# An antibody against a STAS domain, change by change

The surface this antibody covers has a patch of arginines, a stretch of exposed backbone, prolines and histidines, and an acidic edge. It belongs to a STAS domain-containing protein from Bacteroidales.

Target: MRIIRMRRVPFIDSTGIHNLTNLCRRSQKEKITVILSGVNPKVHATLVQADFYTLLGEENICPHINVALERAKEILEKKKVRKSSAKH

Starting antibody Fv: VH: QVQLVQSGAEVKKPGASVKLSCKASGYNSLNYYIHWVRQAPGQSLEWLGWIKFSSGVTQYSQKFQDRVTITRDTSARTSYMELSSLRSGDTAVYFCAREDLNVDTRALDYWGKGTLVTVSS VL: DIQMTQSPDSLAVSLGERATINCKSSQSLLDKNEEDSVLAWYQQKPGQPPKVLIYWASTRMSGVPDRFSASGSGTDFTLTISSLQAADVAVYYCHQSLSSPTTFGQGTKVEIK

Predicted structure:
């Protein structure tokens, strides 16, 4: 589980997008879910153009840390339910 | 283009209920709150509650929690607000408004045009 | 509940002059986790719904003219229109989203003198 706080990121350029995309893809290979927090409208527009809804899922692009923490809790609860069912 | 289309004006008698609708269009995400906010003639804005459109989870103003129910239909992209036990003080324009949950504004970025509800004997 | 109080209730300003609207909250609007104040400003013209101008106390929404600016932190906030135009005749509301219930100021009516 990785929460990236973007509150202090006023804009993101092509180098930033490349680096963030690579981080997200490495994390997915390692089965680490990435959640973005505090994305301003300008950065959000750039992420949409870079296909981050497909890369991360819209539910993992959060407005602020409290929503990101609730999303993290949901992911952890789903893992517990799946593990319980699989022991069957 | 994002639009919130609200249902038409209603005239009700005291003691009745009203159910208003708010249809979202031009936006494919379900990741938003729909807020319901009313404005009595010549008065400020008063918040009633919100619904998280993706989950159906609600939060209500304590003032209205006994009389208000907010629901949604995800396939119709429509939120509903029902206010029961109407009284003359409930006469107001009722707005729906969106808070986008993918961006950090904590603001209501799109509003419906409002629905006038008149409560008179 | 956090009470939001605006001043003045109404304001008449000549075209091209500065309009200043104040907003005060009964409690700090600072979100300690984000280190910024959760306050927005809305414009409402007659017969229309409100339109958001400012979020996070000072950040303009896209498409809002540069003559609108805002400042403040904690409990004291200001919206400024640097050069009033006819299109700016409206009621302006401040709005807090820090705690439930979210609340609005009583509004400030801005008119041309």
């Amino acid at each position: 589980m990785r929460i990236i706080r973007m509150r202090r990121v006023p804009f993101i350029d092509s180098t930033g997008i490349h680096n963030l995309t690579n981080l997200c893809r490495r994390s997915q290979k390692e089965k680490i879910t990435v959640i973005l927090s505090g994305v301003n409208p300008k950065v959000h527009a750039t992420l949409v153009q870079a296909d981050f809804y497909t890369l991360l899922g819209e539910e993992n692009i959060c407005p602020h840390i409290n929503v990101a923490l609730e999303r993290a809790k949901e992911i952890l609860e789903k893992k517990k339910v799946r593990k319980s069912s699989a022991k069957h | 283009q994002v639009q919130l289309v609200q249902s038409g004006a209603e005239v009700k008698k005291p003691g009745a209920s009203v159910k208003l609708s708010c249809k979202a269009s031009g936006y494919n995400s379900l990741n938003y709150y729909i807020h319901w906010v009313r404005q009595a003639p010549g008065q400020s804005l008063e918040w009633l509650g919100w619904i998280k459109f993706s989950s159906g989870v609600t939060q209500y103003s304590q003032k209205f929690q006994d009389r208000v129910t907010i629901t949604r239909d995800t396939s119709a992209r429509t939120s509903y607000m029902e206010l029961s036990s109407l009284r003359s003080g409930d006469t107001a324009v009722y707005f729906c408004a969106r808070e986008d949950l993918n961006v950090d504004t904590r603001a209501l970025d799109y509003w419906g045009k409002g629905t006038l509800v008149t409560v008179s004997s | 509940d956090i009470q939001m109080t605006q001043s003045p209730d109404s304001l008449a300003v000549s075209l091209g002059e500065r309009a200043t609207i104040n907003c005060k909250s009964s409690q700090s609007l600072l979100d300690k986790n984000e280190e910024d104040s959760v306050l927005a400003w809305y414009q409402q013209k007659p017969g229309q719904p409100p339109k958001v101008l400012i979020y996070w106390a000072s950040t303009r929404m896209s498409g809002v003219p540069d003559r609108f600016s805002a400042s403040g932190s904690g409990t004291d906030f200001t919206l400024t229109i640097s050069s009033l135009q006819a299109a700016d005749v409206a009621v302006y509301y401040c709005h807090q989203s820090l705690s439930s219930p979210t609340t609005f100021g009583q509004g400030t009516k801005v008119e041309i003198k």

Every structure and outcome here comes from computation, not from laboratory measurement. Antibody residues carry H: or L: for the heavy or light chain, target residues have no prefix, and numbering is sequential along each chain. Each round modifies the current lead, the best design so far, and only improvements carry forward.

## Around Glu58 and His44

Round 1. Does binding rise after H:N31D and L:E35A?

Result: No, predicted binding falls. H:Asn31 hydrogen-bonds to Glu58 through its backbone, whereas aspartate sets a negative charge beside that acid. L:Ala35 gives up a salt bridge to Arg8. Either cost could explain the loss.

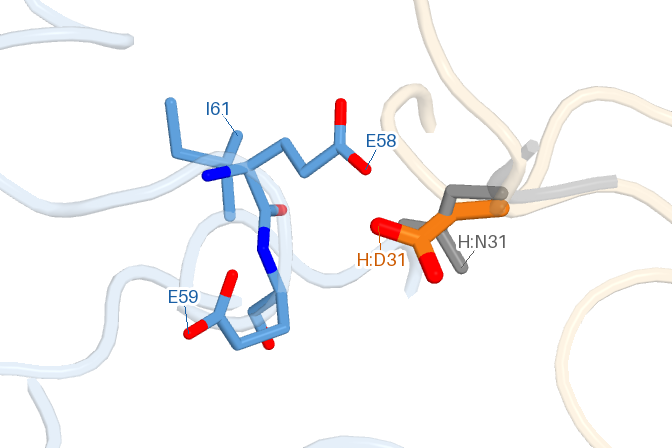
H:N31D beside Glu58, Glu59 and Ile61, with the old side chain gray, the new one orange and target residues blue. Here and below, any dashes link polar atoms that lie close in one sampled model; a bond that most other predictions lack is treated as absent in the text.

Round 2. Does H:D100H tighten or loosen the modelled complex?

Result: It tightens the modelled complex and becomes the current lead. The aspartate has no steady partner, while histidine brushes His44, Tyr53 and Pro63, and H:Asn102 now rests against Tyr53. Removing an unpaired charge may matter more than these faint contacts.

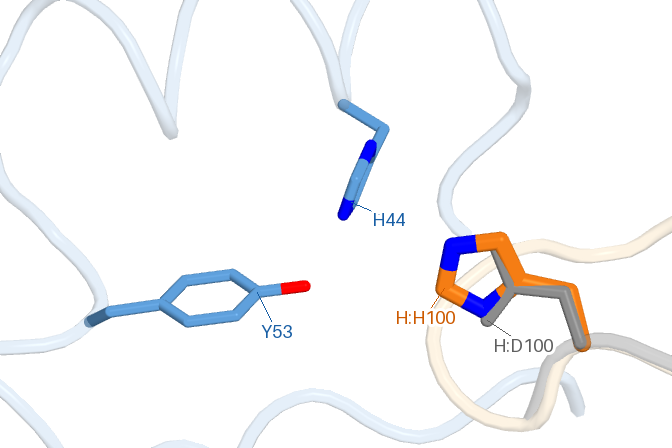
H:D100H with the target's His44 and Tyr53.

## The arginine patch

Round 3. Is the variant with H:K52Y and L:E34Y worth pursuing?

Result: No, it is predicted to bind far worse, and cannot be placed reliably on the target. H:Lys52 has no steady contact, but L:Glu34 forms salt bridges with both Arg5 and Arg7. Their loss is the likelier cause, though the pair leaves that unproven.

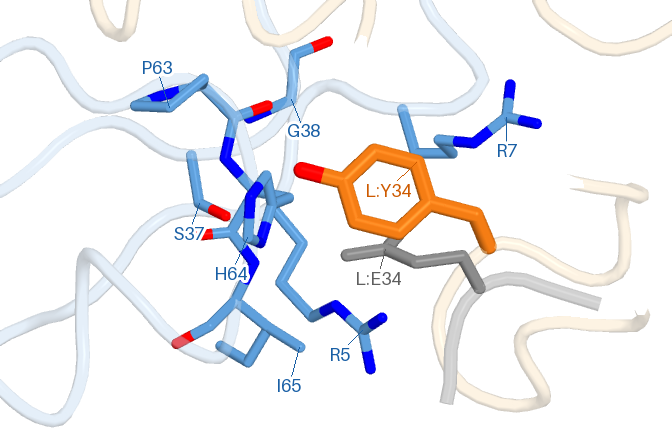
L:E34Y laid onto the earlier pose, near Arg5, Arg7 and Ile65.

Round 4. Does binding rise after H:D104W?

Result: No, predicted binding falls sharply. H:Asp104 pairs with Arg7, fits against Gly38 and Pro63, and bonds backbone to backbone with Val39. The variant has no trustworthy pose; tryptophan is probably too bulky here.

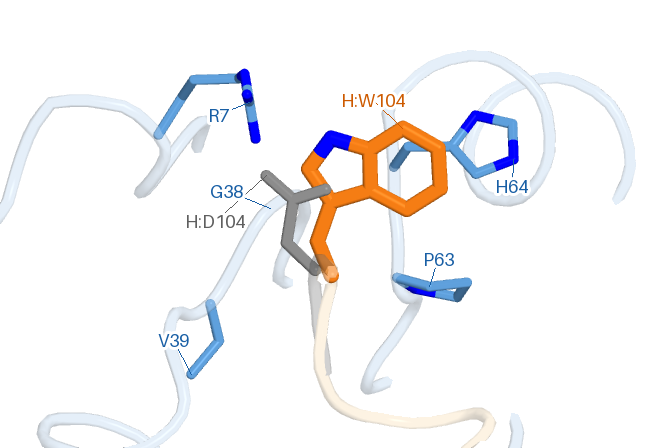
H:D104W among Arg7, Gly38, Val39, Pro63 and His64.

Round 5. Do L:K32E and L:N33L tighten or loosen the complex?

Result: They tighten the modelled complex, and both join the current lead. L:Leu33 keeps the backbone bond to Arg5 and the contact with Ile65, while L:Asp31 gains a hydrogen bond to Asn66. L:Glu32, like the lysine, has no steady partner. Leucine may suit nonpolar Ile65, or the charge reversal may suit the arginines.

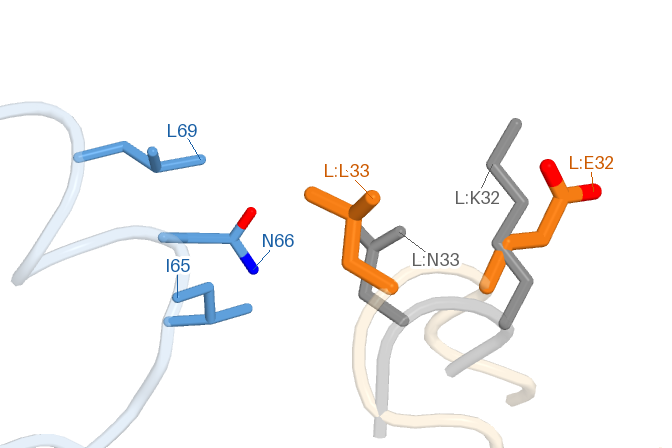
L:N33L and L:K32E with Ile65, Asn66 and Leu69.

## CDR-H1 and the tip of CDR-H3

Round 6. Is H:N31S worth pursuing?

Result: Not for binding, which is predicted to stay about the same. Serine lies against Glu58 as asparagine does, suggesting that either small, neutral residue serves.

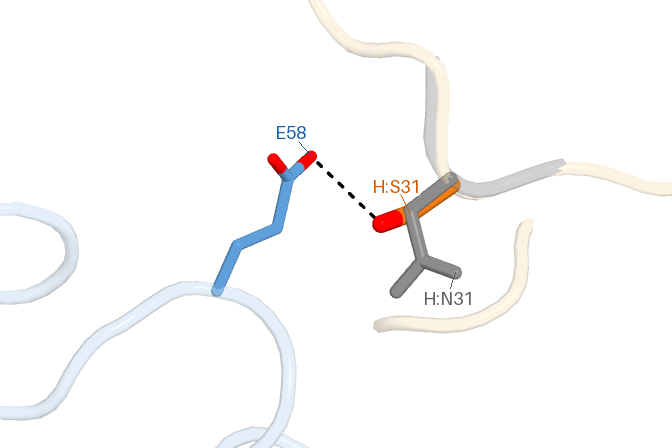
H:N31S beside the target's Glu58.

Round 7. Does binding rise after H:E99Q, H:N102D and H:D104N?

Result: Yes, predicted binding rises, and all three enter the current lead. H:Asn104 trades the Arg7 salt bridge for a hydrogen bond to the Gly38 backbone and contact with Asn40. H:Asp102 loses hydrogen bonds to Tyr53 and the backbones of Glu58 and Ile61, leaning instead on His44 and Ile61. H:Gln99, like the glutamate, holds no steady contact. This round alone cannot assign the credit.

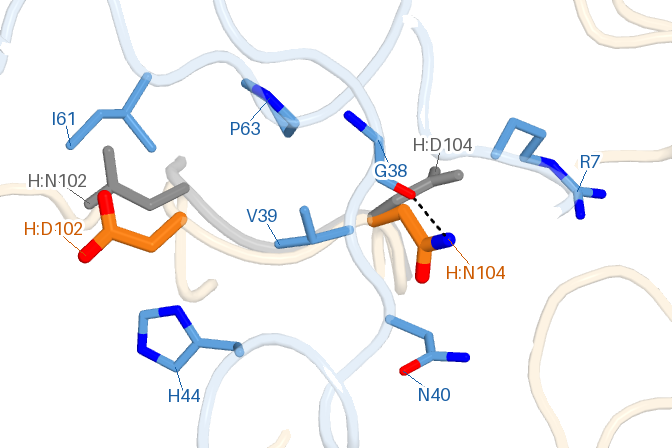
H:D104N and H:N102D with Arg7, Gly38, Asn40, His44 and Ile61.

Round 8. Do H:S55D, H:D102N and L:D36G tighten or loosen the complex?

Result: They greatly loosen the modelled complex. H:Asn102 recovers its hydrogen bonds, but L:Gly36 forfeits a salt bridge to Arg7, and H:Asp55 adds a charge with no target partner. The lost bridge is a plausible cause.

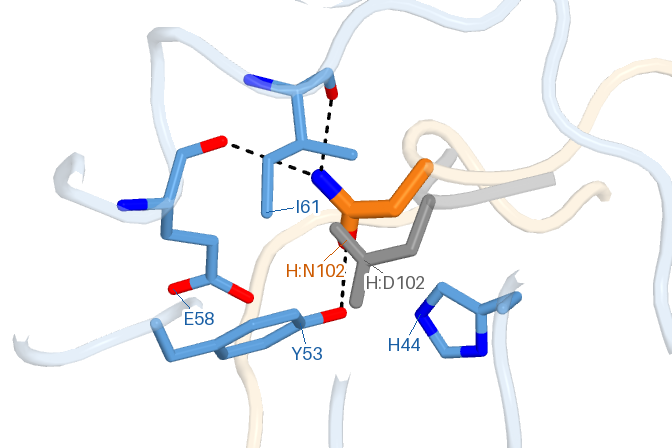
H:D102N with His44, Tyr53, Glu58 and Ile61.

Round 9. Is the variant with just H:D102N and L:D36G worth pursuing?

Result: No, it too is predicted to bind far worse, so the loss does not require H:S55D. Again H:Asn102 regains its bonds, while glycine only grazes Arg7.

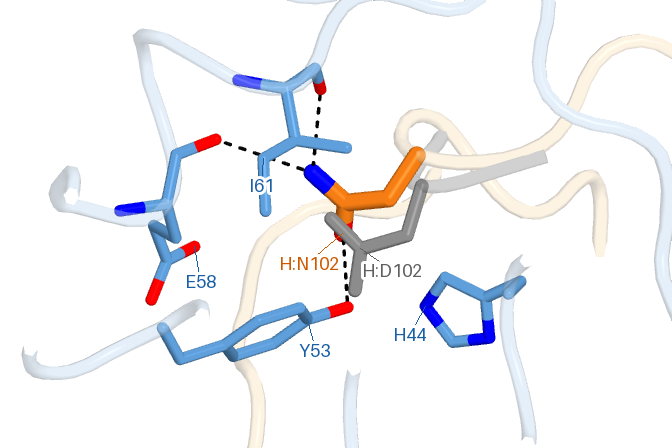
H:D102N in this variant, near His44, Tyr53, Glu58 and Ile61.

## The rim of the interface

Round 10. Does binding rise after H:S55D and L:T102V?

Result: No, predicted binding falls steeply. Neither position touches the target steadily, before or after. H:Asn104 shifts from Val39 and Asn40 toward Pro63 and His64, losing its Gly38 bond, but the contacts do not say why.

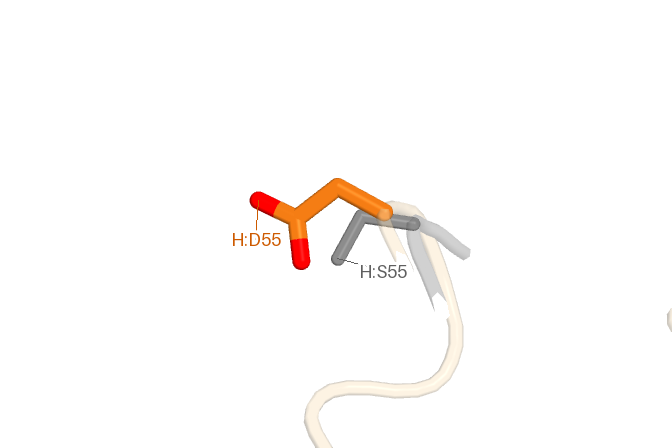
H:S55D, with no target residue close enough to draw.

Round 11. Does L:S58D tighten or loosen the complex?

Result: It loosens the modelled complex severely, leaving no dependable pose. L:Ser58, in CDR-L2, has no steady contact to lose, so the contacts offer no explanation.

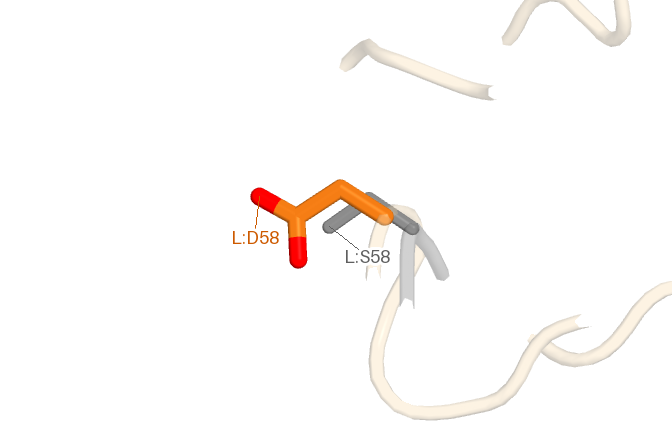
L:S58D, with no target residue within drawing range.

Round 12. Is H:D102N with L:T102V worth pursuing?

Result: Not for binding; the prediction is essentially unchanged. H:Asn102 remakes its hydrogen bonds, and L:Val102 stays off the target. That both are tolerated points toward L:D36G in round 9 and H:S55D in round 10.

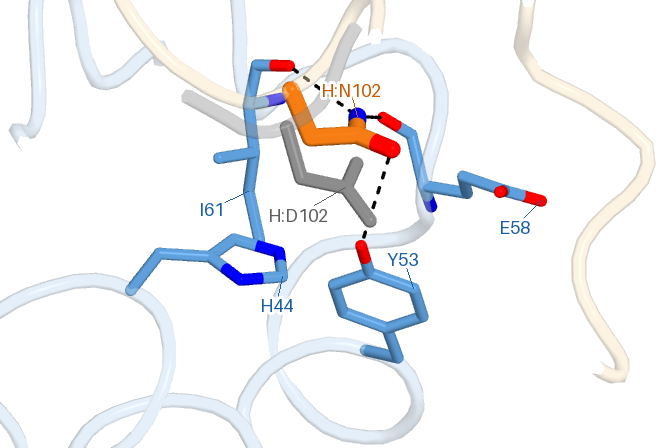
H:D102N beside His44, Tyr53, Glu58 and Ile61.

## CDR-H3 against the prolines and histidines

Round 13. Does binding rise after H:L101F, H:D102S and L:L33F?

Result: No, predicted binding drops a long way. H:Phe101 presses on Cys62, Pro63 and Val67, where leucine only skims the surface. H:Ser102 bonds to the Ile61 backbone, and L:Phe33 keeps leucine's contacts. However, H:Asn31 loses its bond to Glu58 and H:Asn104 its bond to Gly38, so added bulk may displace the loops.

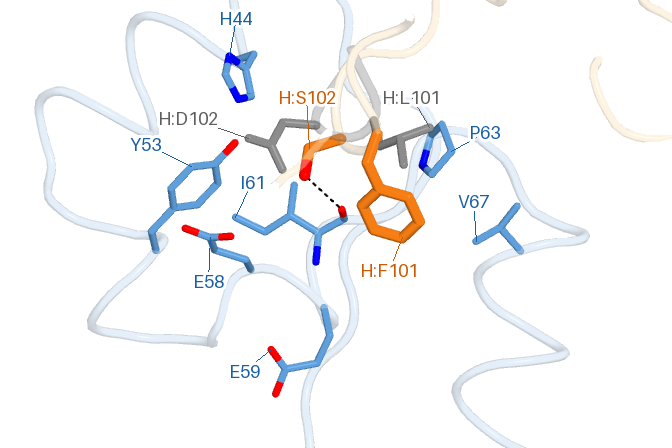
H:D102S and H:L101F with His44, Ile61, Pro63 and Val67.

Round 14. Do H:L101F and H:R106Q tighten or loosen the complex?

Result: The modelled complex is much looser, and its pose uncertain. In the current lead, H:Arg106 lies against His64. Losing that support, or crowding by phenylalanine, could be responsible.

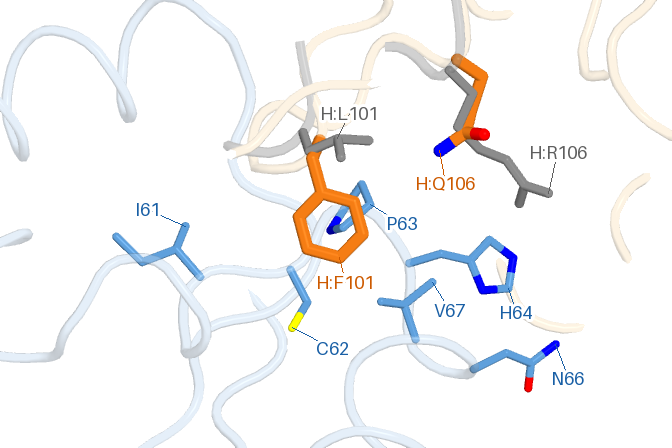
H:L101F and H:R106Q with Cys62, Pro63, His64 and Val67.

Round 15. Is the combination of H:N31H, H:L101F and H:R106Y worth pursuing?

Result: No, it is expected to bind far worse, with no reliable placement. It replaces residues that meet Glu58, Ile61 and His64. H:L101F is common to three large losses, which makes it suspect, but none tests it alone.

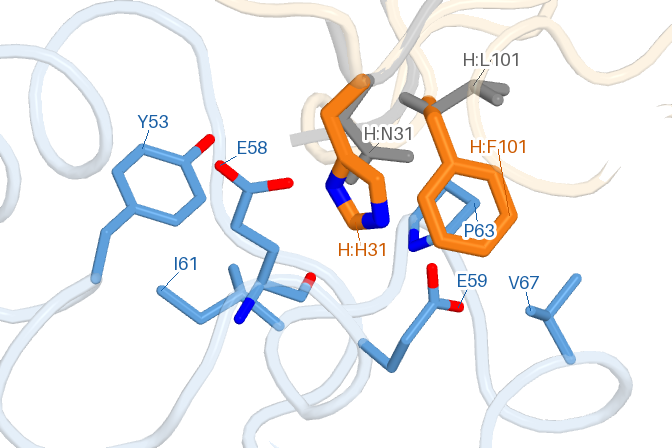
H:N31H and H:L101F with Glu58, Ile61, Pro63 and Val67.

Round 16. Does binding rise after H:D102N, H:T105V and L:Y55F?

Result: No, predicted binding falls. H:Asn102 makes its usual bonds, and H:Val105 meets Pro41 as threonine does, but L:Phe55 loses tyrosine's light touch on Asn40 and Pro41. One or both of the removed hydroxyls may matter.

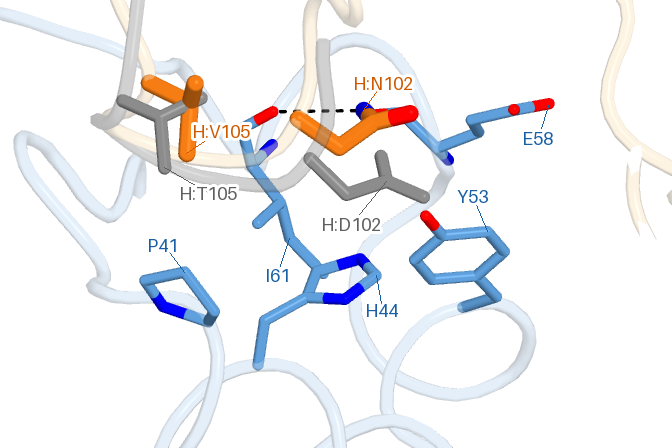
H:D102N and H:T105V with Pro41, His44, Tyr53, Glu58 and Ile61.

Round 17. Does H:D102N alone tighten or loosen the complex?

Result: Neither; the modelled complex is about as tight. Asparagine regains its bonds to Tyr53, Glu58 and Ile61, perhaps offset as H:Asn31 loses its Glu58 bond and H:Val103 leaves Pro41. This ties round 9's loss to L:D36G and suggests that round 7's gain comes from H:E99Q, H:D104N or both.

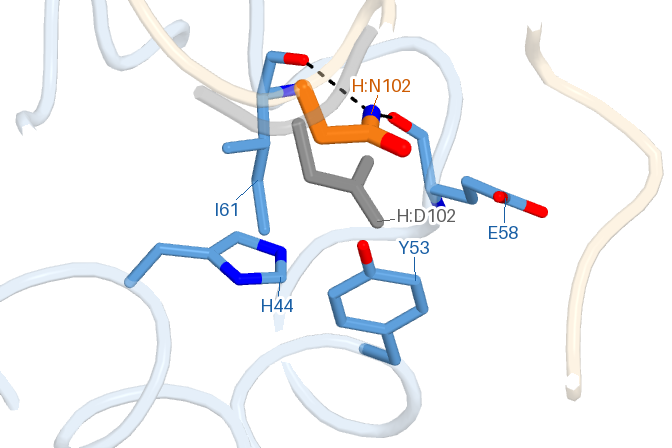
H:D102N alone, with His44, Tyr53, Glu58 and Ile61.

## The whole interface

The best design is that of round 7, carrying H:E99Q, H:D100H, H:N102D, H:D104N, L:K32E and L:N33L. It is predicted to bind far better than the start, with a confidently modelled interface.

Final design: VH: QVQLVQSGAEVKKPGASVKLSCKASGYNSLNYYIHWVRQAPGQSLEWLGWIKFSSGVTQYSQKFQDRVTITRDTSARTSYMELSSLRSGDTAVYFCARQHLDVNTRALDYWGKGTLVTVSS VL: DIQMTQSPDSLAVSLGERATINCKSSQSLLDELEEDSVLAWYQQKPGQPPKVLIYWASTRMSGVPDRFSASGSGTDFTLTISSLQAADVAVYYCHQSLSSPTTFGQGTKVEIK

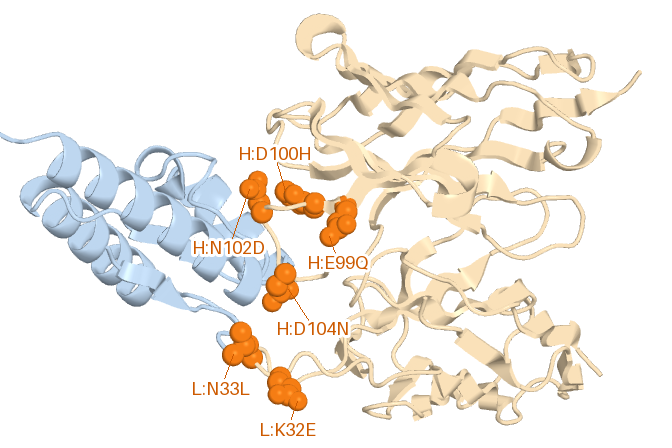
The final complex, with the target pale blue, the antibody pale orange and side chains that differ from the start as orange spheres.

So what does this target want? At the arginine patch, the predictions favor acids: L:Asp36 for Arg7 and, less certainly, L:Glu34 for Arg5 and Arg7. Beside them, L:Leu33 covers Ile65, favored as a pair with L:Glu32.

In CDR-H3 they favor histidine over aspartate at H:100, where it ends up hydrogen-bonded to His44, and a compact polar residue at H:104 against Gly38 and Val39. H:Val103 and H:Thr105 cover Pro41, H:Arg106 meets His64, and H:102 accepts aspartate or asparagine. Beside Glu58, a small neutral residue suits H:31.

The predictions argue against stripping acids from CDR-L1, placing tryptophan at H:104 or adding aspartate at L:58. Combined changes also cast doubt on phenylalanine at H:101, aspartate at H:31 or H:55, and removing the hydroxyls near Pro41.